Q: A cysteine lies within the binding site of this target, a transglutaminase-like domain-containing protein from the Parcubacteria group. The target sequence is MIKSQIEPTVEIKELVKDVKSPITFDSLIQIRDLMYVKIIFRPYDDSTREQEKAIRWKRTAGEILRDGYVYSEKACTDLTVLYIALCQALGLETSFVKVKNGERVHSIAEIKLDDGWYIFDIFRKNIPVKGLITPDAPFAGWQLWQKGRDAWDIGLTSFDDINKIII

The starting design, a 69-residue minibinder, is QSTPAEQAEFARVMKAVVDELKRMGEADPKFRDLAIDVMESMSFISPDDFREASAELREILRRAREEAQ

Here is the predicted structure of the unmutated complex.
């Protein structure tokens, strides 16, 4: 049985129920803002490191939302997974994108709207940018590493699988 | 604000630290885990903070080497 990391749960659908069609550029920002209302950032430090490792990449989008927290500095994948699931609940096509800049790695969403694809690094005050990340078209210094439906699709399922994808 | 020299220094330190942690991880997987931690954590470093981030990376490696003793 293949489990979807981004299956829209009742709670995920409820969070975006008032987002109106047609889904536009502004809707992408609205969805991010709705997500951030529900998610607390726990500190990531020596006292929390083992707790974070125990759940790193193991949670579905539904579990992340139900738990209501992510860890600072480790939030990019969890939040991108949840954001993609929120978009999927609205019927949008999406991709989970792992990117690299030197030795730094990051997770970014791509979302298809009626007028094309948008790249959205959903952190802070970033805004969506029309386009796709491709081998020939990096995004703000980020080079494409791998794309999939979610983190699990590209092999990020537990801490033990790291070598296959990133290193 | 960071200068080109500071940006280049950060890139060198980042590579050196990650490479050493990966090497240490051949004997103990926790250091490979730490290398991945560093690679993801540094995705949030502001360009204006590259000097401080370089110092932090060196400290992370120093503590890792102490633990490996």
């Amino acid at each position: 049985m293949i489990k979807s990391q981004i299956e829209p749960t009742v709670e995920i659908k409820e969070l975006v129920k008032d987002v109106k069609s047609p889904i536009t550029f502004d809707s992408l920002i609205q969805i991010r803002d709705l997500m951030y209302v529900k998610i607390i950032f726990r500190p990531y430090d020596d006292s929390t490191r083992e707790q974070e490792k125990a759940i790193r990449w193991k949670r579905t989008a539904g579990e992340i939302l139900r738990d209501g927290y992510v860890y600072s500095e480790k939030a990019c994948t969890d939040l991108t997974v949840l954001y993609i699931a929120l978009c999927q609940a609205l019927g949008l096509e999406t991709s989970f994108v792992k990117v690299k800049n030197g030795e730094r790695v990051h997770s970014i969403a791509e979302i298809k709207l009626d007028d094309g694809w948008y790249i959205f690094d959903i952190f802070r005050k970033n805004i969506p940018v029309k386009g796709l990340i491709t081998p020939d078209a990096p995004f703000a210094g980020w080079q494409l590493w791998q794309k999939g439906r979610d983190a699990w699709d590209i092999g990020l399922t537990s801490f033990d699988d790291i070598n296959k994808i990133i290193i | 604000q960071s200068t080109p020299a500071e940006q280049a220094e950060f890139a060198r330190v980042m590579k050196a630290v990650v490479d050493e942690l990966k090497r240490m991880g051949e004997a103990d997987p926790k250091f490979r885990d730490l290398a991945i931690d560093v690679m993801e954590s540094m995705s949030f470093i502001s360009p204006d903070d590259f000097r401080e981030a370089s110092a932090e990376l060196r400290e992370i490696l120093r503590r890792a080497r102490e633990e490996a003793q």

What surrounds that cysteine?

A: The target's C76 sits near E73, K74, R104 and F123. Binder helix 1 lies against target E103 and R104, helix 2 meets I162, I166 and several basic residues, and the following loop reaches C76. All structures and effects here are computed predictions, not measurements. Each step is compared with the template, the best design so far.

Q: Can M42E, in that binder loop, be regarded as beneficial for engaging the target?

A: Yes, the predicted benefit is large. Methionine rests against target R104. Glutamate instead packs against E73 and F123, hydrogen-bonding to the E73 backbone through both its side chain and its own backbone. Binder S41 now bonds to E73, and I45 engages target R104 and H106. The loop seems to settle into a better arrangement, and M42E enters the template.

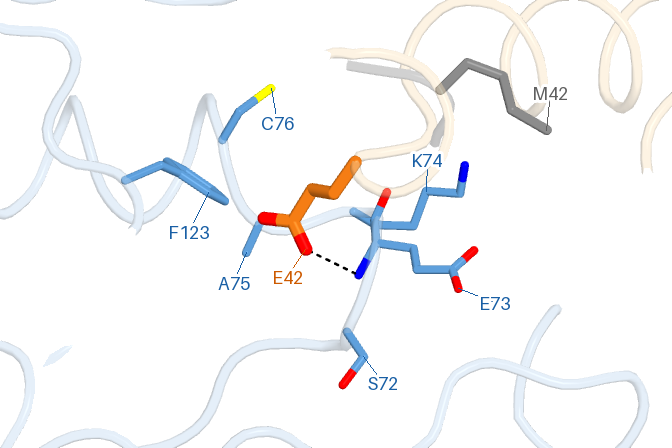
M42E near target E73, C76 and F123, with the old binder laid onto the new pose; the old side chain is gray, the new one orange and target residues blue. These views use one predicted model apiece and draw its polar contacts as dashes; the text goes by what most predictions agree on, which may be fewer bonds.

Q: How would you classify M14Y with V18I, in helix 1: affinity-enhancing, affinity-reducing or neutral?

A: Strongly affinity-reducing, by prediction. Both positions still touch target E103, and the tyrosine adds R104, but binder D37 loses its salt bridge to R56 and M39 leaves V105. The extra bulk may displace helix 2, though neither substitution can be blamed individually.

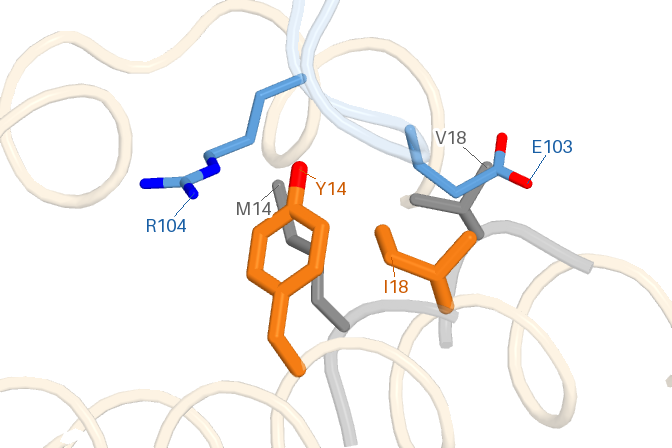
M14Y and V18I beside target E103 and R104.

Q: If we make P47K in the loop, do we lose affinity?

A: No, predicted affinity is about the same. Proline only grazes target R104, and lysine finds no lasting partner. Binder E42 gains contact with A75 while I45 loses its bond to R104. The template keeps proline.

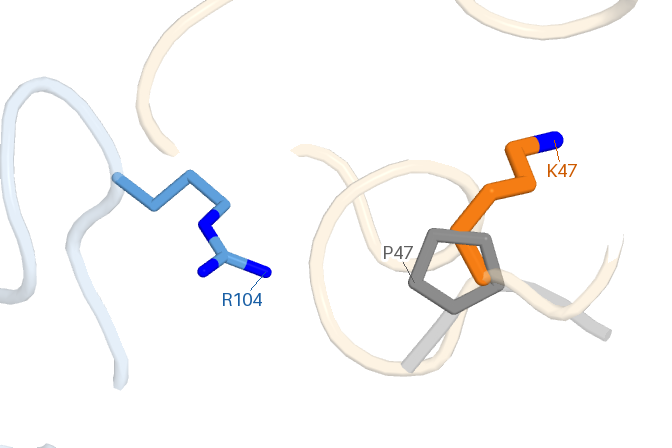
P47K with target R104.

Q: Can the loop pair S41D and D48P be regarded as beneficial?

A: No, it is predicted to be detrimental. Serine's hydrogen bond to target E73 gives way to an aspartate that forms a salt bridge with K74 but also lies against the acidic E73. Position 48 goes from no stable contact to brushing R124. Charge repulsion or a stiffer loop could be responsible.

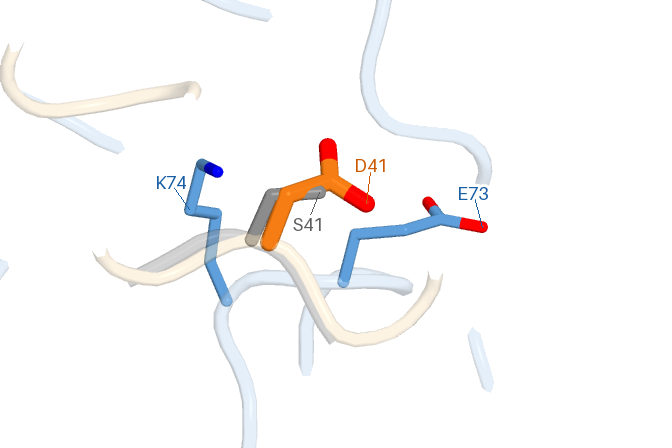
S41D beside target E73 and K74.

Q: Where do E6D and A27K, both in helix 1, fall as a pair?

A: They are affinity-enhancing in the prediction. Neither position holds a contact with the target, before or after. Elsewhere, binder E40 gains packing against C76, and E42 trades a backbone bond with E73 for a bond to A75. The effect is presumably indirect and cannot be assigned to either substitution. Both join the template.

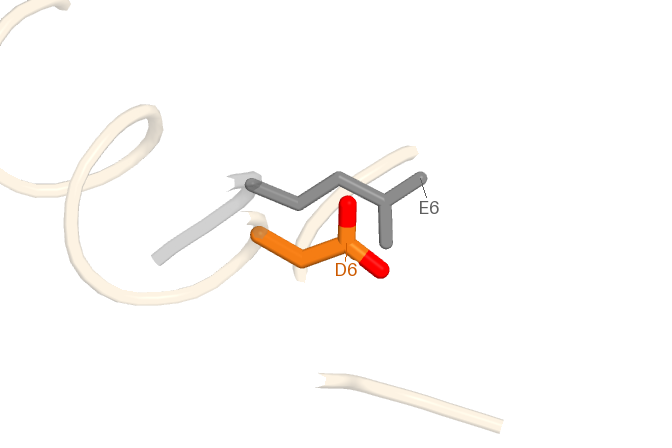
E6D, with no target residue close enough to be drawn.

Q: If we make D37E in helix 2 and E40Q in the loop, do we lose affinity?

A: Yes, predicted affinity falls sharply. Binder D37 forms salt bridges with target R49, R56 and K74, and the longer glutamate misses R49. At position 40, glutamine gives up the K98 salt bridge and the packing against C76 and V105, turning to R56 and I162. Either disruption could be costly.

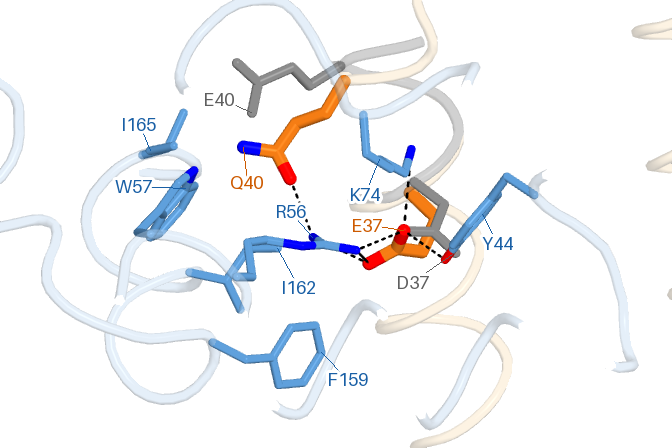
D37E and E40Q among target Y44, R56, K74 and I162.

Q: Is S46H, in the loop, beneficial?

A: No, it is predicted to be highly detrimental. The serine's backbone hydrogen-bonds to target R124. With histidine, the binder cannot be placed reliably, so there are no trustworthy new contacts to explain the loss.

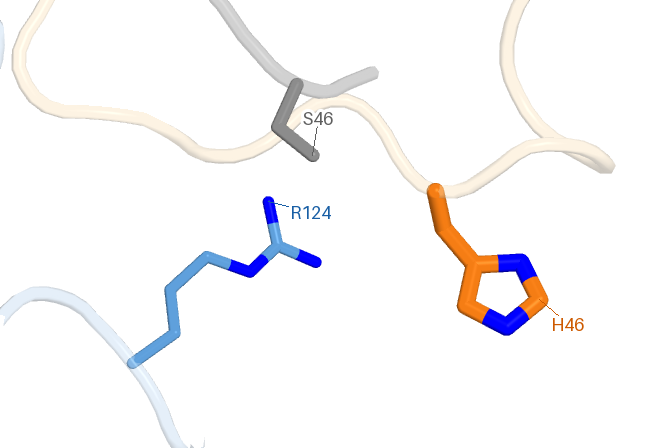
S46H near target R124, with the variant laid onto the earlier design's pose.

Q: How does the loop variant with F44V and D48Q classify?

A: As affinity-reducing, according to the model. Valine keeps the backbone hydrogen bond that phenylalanine makes to target R104. Glutamine, being uncharged, loses the salt bridge that D48 forms with R124 in this template. That is a plausible cause, but removing the aromatic ring may matter too.

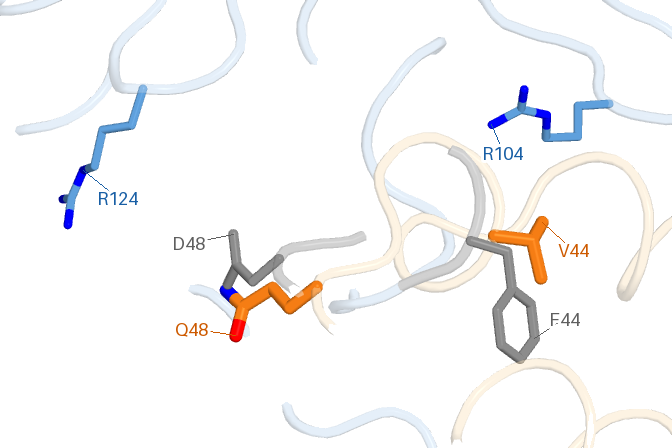
F44V and D48Q with target R104 and R124.

Q: Does P47E cost us affinity?

A: Yes, the predicted drop is large. Proline's glancing contact with target R104 disappears, and glutamate gains no steady partner. The contacts do not explain a loss this big. Since lysine is tolerated here, added negative charge is a likelier cause than the missing proline.

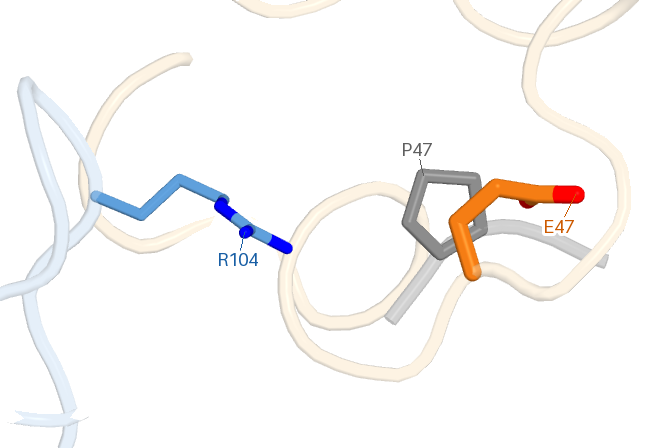
P47E with target R104.

Q: Can K22M, in helix 1, be regarded as beneficial?

A: No, it is predicted to be inconsequential. Lysine's salt bridge with target E103 is replaced by a faint methionine contact with I166. Binder K15 moves against E103 and I36 picks up F159, which may compensate. The template keeps lysine.

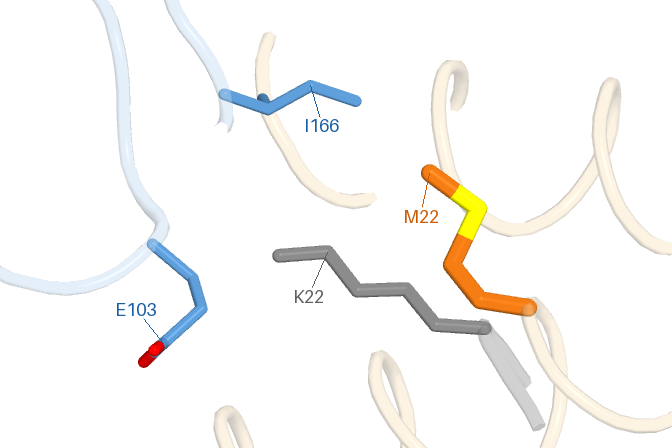
K22M near target E103 and I166.

Q: Is I36V, in helix 2, affinity-enhancing, affinity-reducing or neutral?

A: Affinity-enhancing, as modelled. Isoleucine packs against target I162 and I166, and valine keeps both while adding I165. Being one carbon smaller, it may let the helix nestle closer to this hydrophobic patch. Although binder F44 loses its backbone bond to R104, I36V goes into the template.

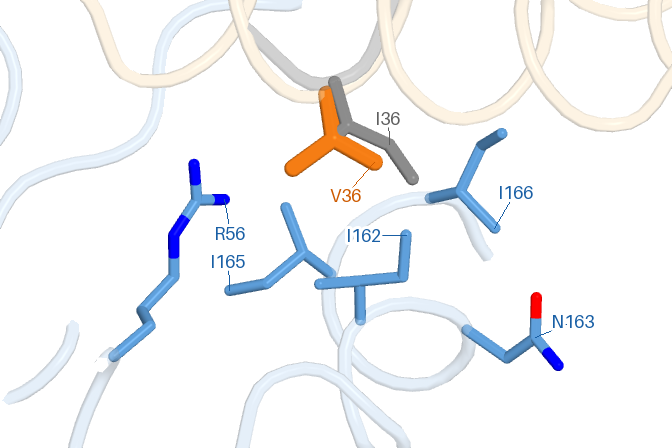
I36V beside target I162, I165 and I166.

Q: If we make I60R in helix 3, do we lose affinity?

A: Yes, predicted affinity falls. Neither side chain has a steady contact with the target, yet binder E40 loses its backbone bond to K74 and its packing against C76. Swapping a hydrophobic residue for a charged one might disturb the helical bundle that supports the loop.

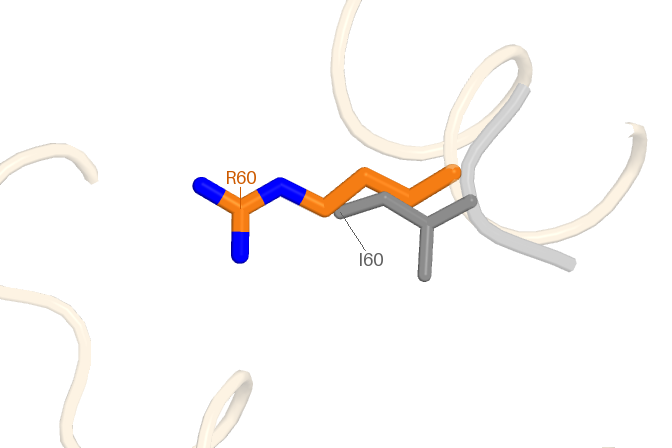
I60R, with no target residue near enough to be drawn.

Q: Does E42I benefit engagement of the target?

A: No, the model finds it detrimental. Isoleucine still packs against target E73 and F123 and bonds to E73 through its backbone, but its side chain cannot make glutamate's hydrogen bond to the E73 backbone. Since methionine also fares worse, that polar contact seems worth the price of two neighbouring acids.

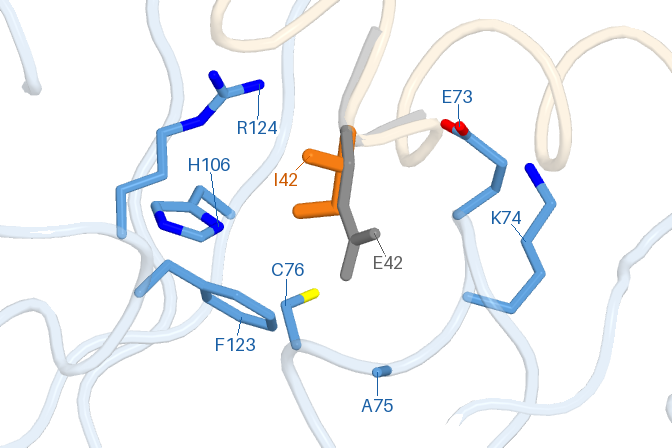
E42I near target E73, C76 and F123.

Q: How would you classify D37E on its own?

A: Strongly affinity-reducing in the prediction. Glutamate keeps the hydrogen bond to target Y44 and the salt bridges with R56 and K74, but again misses R49 and stops packing against Y44. Binder D33 also loses its salt bridge with K53. The charge is unchanged, so this basic pocket appears to select for aspartate's shorter reach.

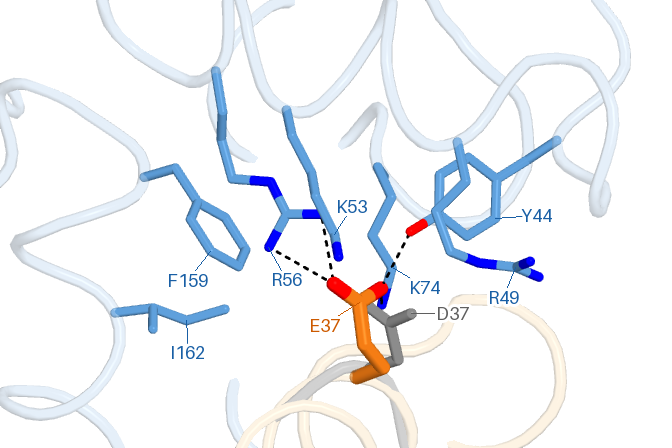
D37E among target Y44, R49, R56 and K74.

Q: If we make E40R and E42D together, do we lose affinity?

A: Yes, a great deal by prediction. In the template, E40 pairs with target K98 and E42 bonds to E73, but the variant has no dependable bound structure. Arginine could repel K98, and aspartate might be too short for glutamate's bond, though these remain untested separately.

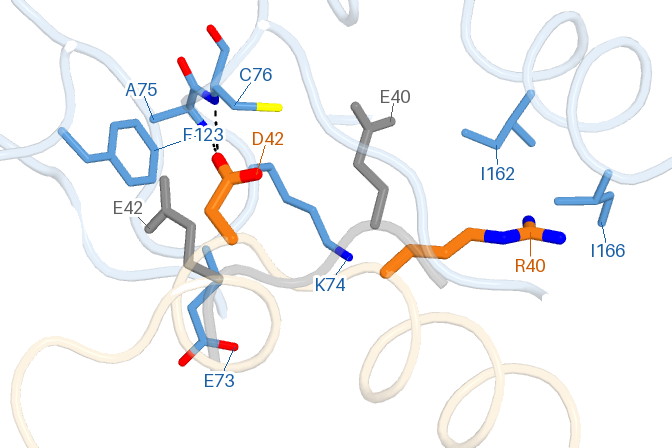
E40R and E42D with target E73, K74, C76 and F123.

Q: Can M14V combined with S46H be regarded as beneficial?

A: No, it is computed to be detrimental. Methionine packs against target E103 and R104, which the shorter valine hardly reaches. S46 has no steady contact in this template, whereas histidine hydrogen-bonds to D121 and R124 and packs against F123. Those added contacts bring no net gain. Histidine also fares poorly alone on an earlier template, so the loss cannot simply be pinned on valine.

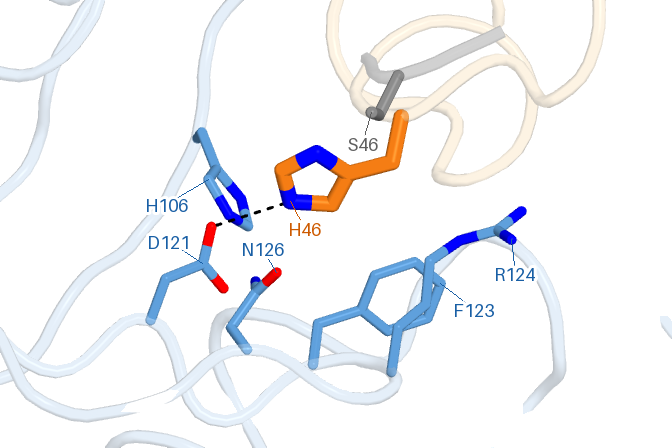
S46H near target D121, F123 and R124.

Q: And how does E40A classify?

A: It is predicted to be strongly affinity-reducing. Glutamate forms a salt bridge with target K98, packs against C76 and V105, and bonds through its backbone to K74. Alanine merely skims E73, K74 and V105. Both the charge and the length probably help anchor the loop, consistent with the poor showing of the variants carrying glutamine or arginine here.

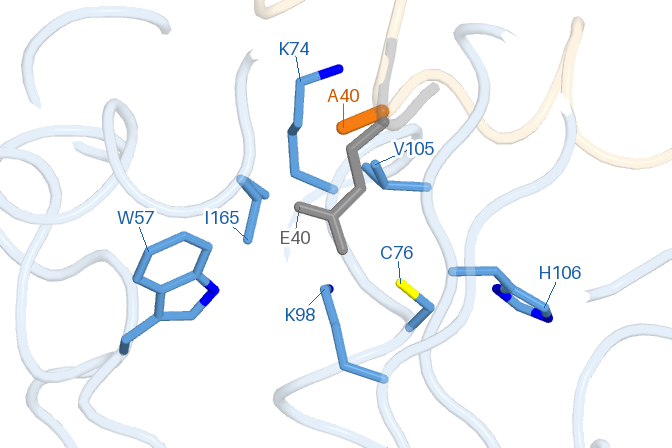
E40A near target K74, C76, K98 and V105.

Q: Which design comes out best overall?

A: The one carrying E6D, A27K, I36V and M42E. It is predicted to bind far better than the start, with a confidently modelled interface. Its sequence is QSTPADQAEFARVMKAVVDELKRMGEKDPKFRDLAVDVMESESFISPDDFREASAELREILRRAREEAQ

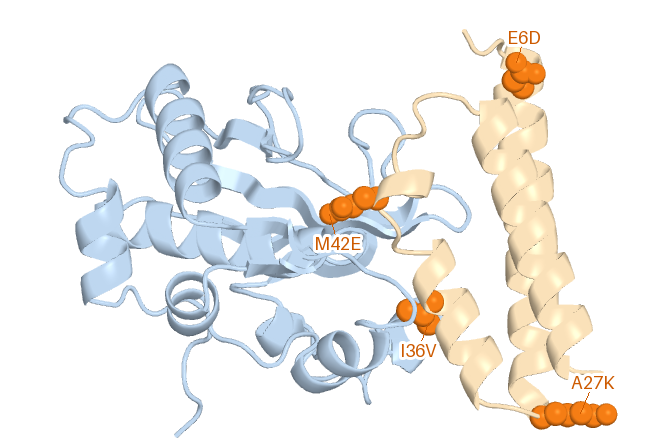
The whole final complex, with the target pale blue, the binder pale orange and side chains that differ from the start as orange spheres.

Q: What does this target want from a binder?

A: The predictions favor precisely placed acids at the end of helix 2 and in the following loop. Position 37 wants aspartate, to meet target Y44, R49, R56 and K74. Position 40 wants glutamate, to pair with K98 while lying against C76 and V105. Position 42 does best with glutamate, bonding to the E73 backbone beside F123.

They also favor modestly sized hydrophobic side chains, with binder V36 and M39 against target I165 and I166, and M14 and V18 along E103. Binder K22 and P47 can accept methionine and lysine, respectively.

The predictions argue against lengthening D37, trimming E40, or placing a hydrophobic residue at 42, histidine at 46, glutamate at 47 or arginine at 60. Enlarging 14 and 18 together also fares badly, as do the pairs that replace D48. Positions away from the interface can shift predicted binding in either direction, and new contacts alone do not guarantee a gain.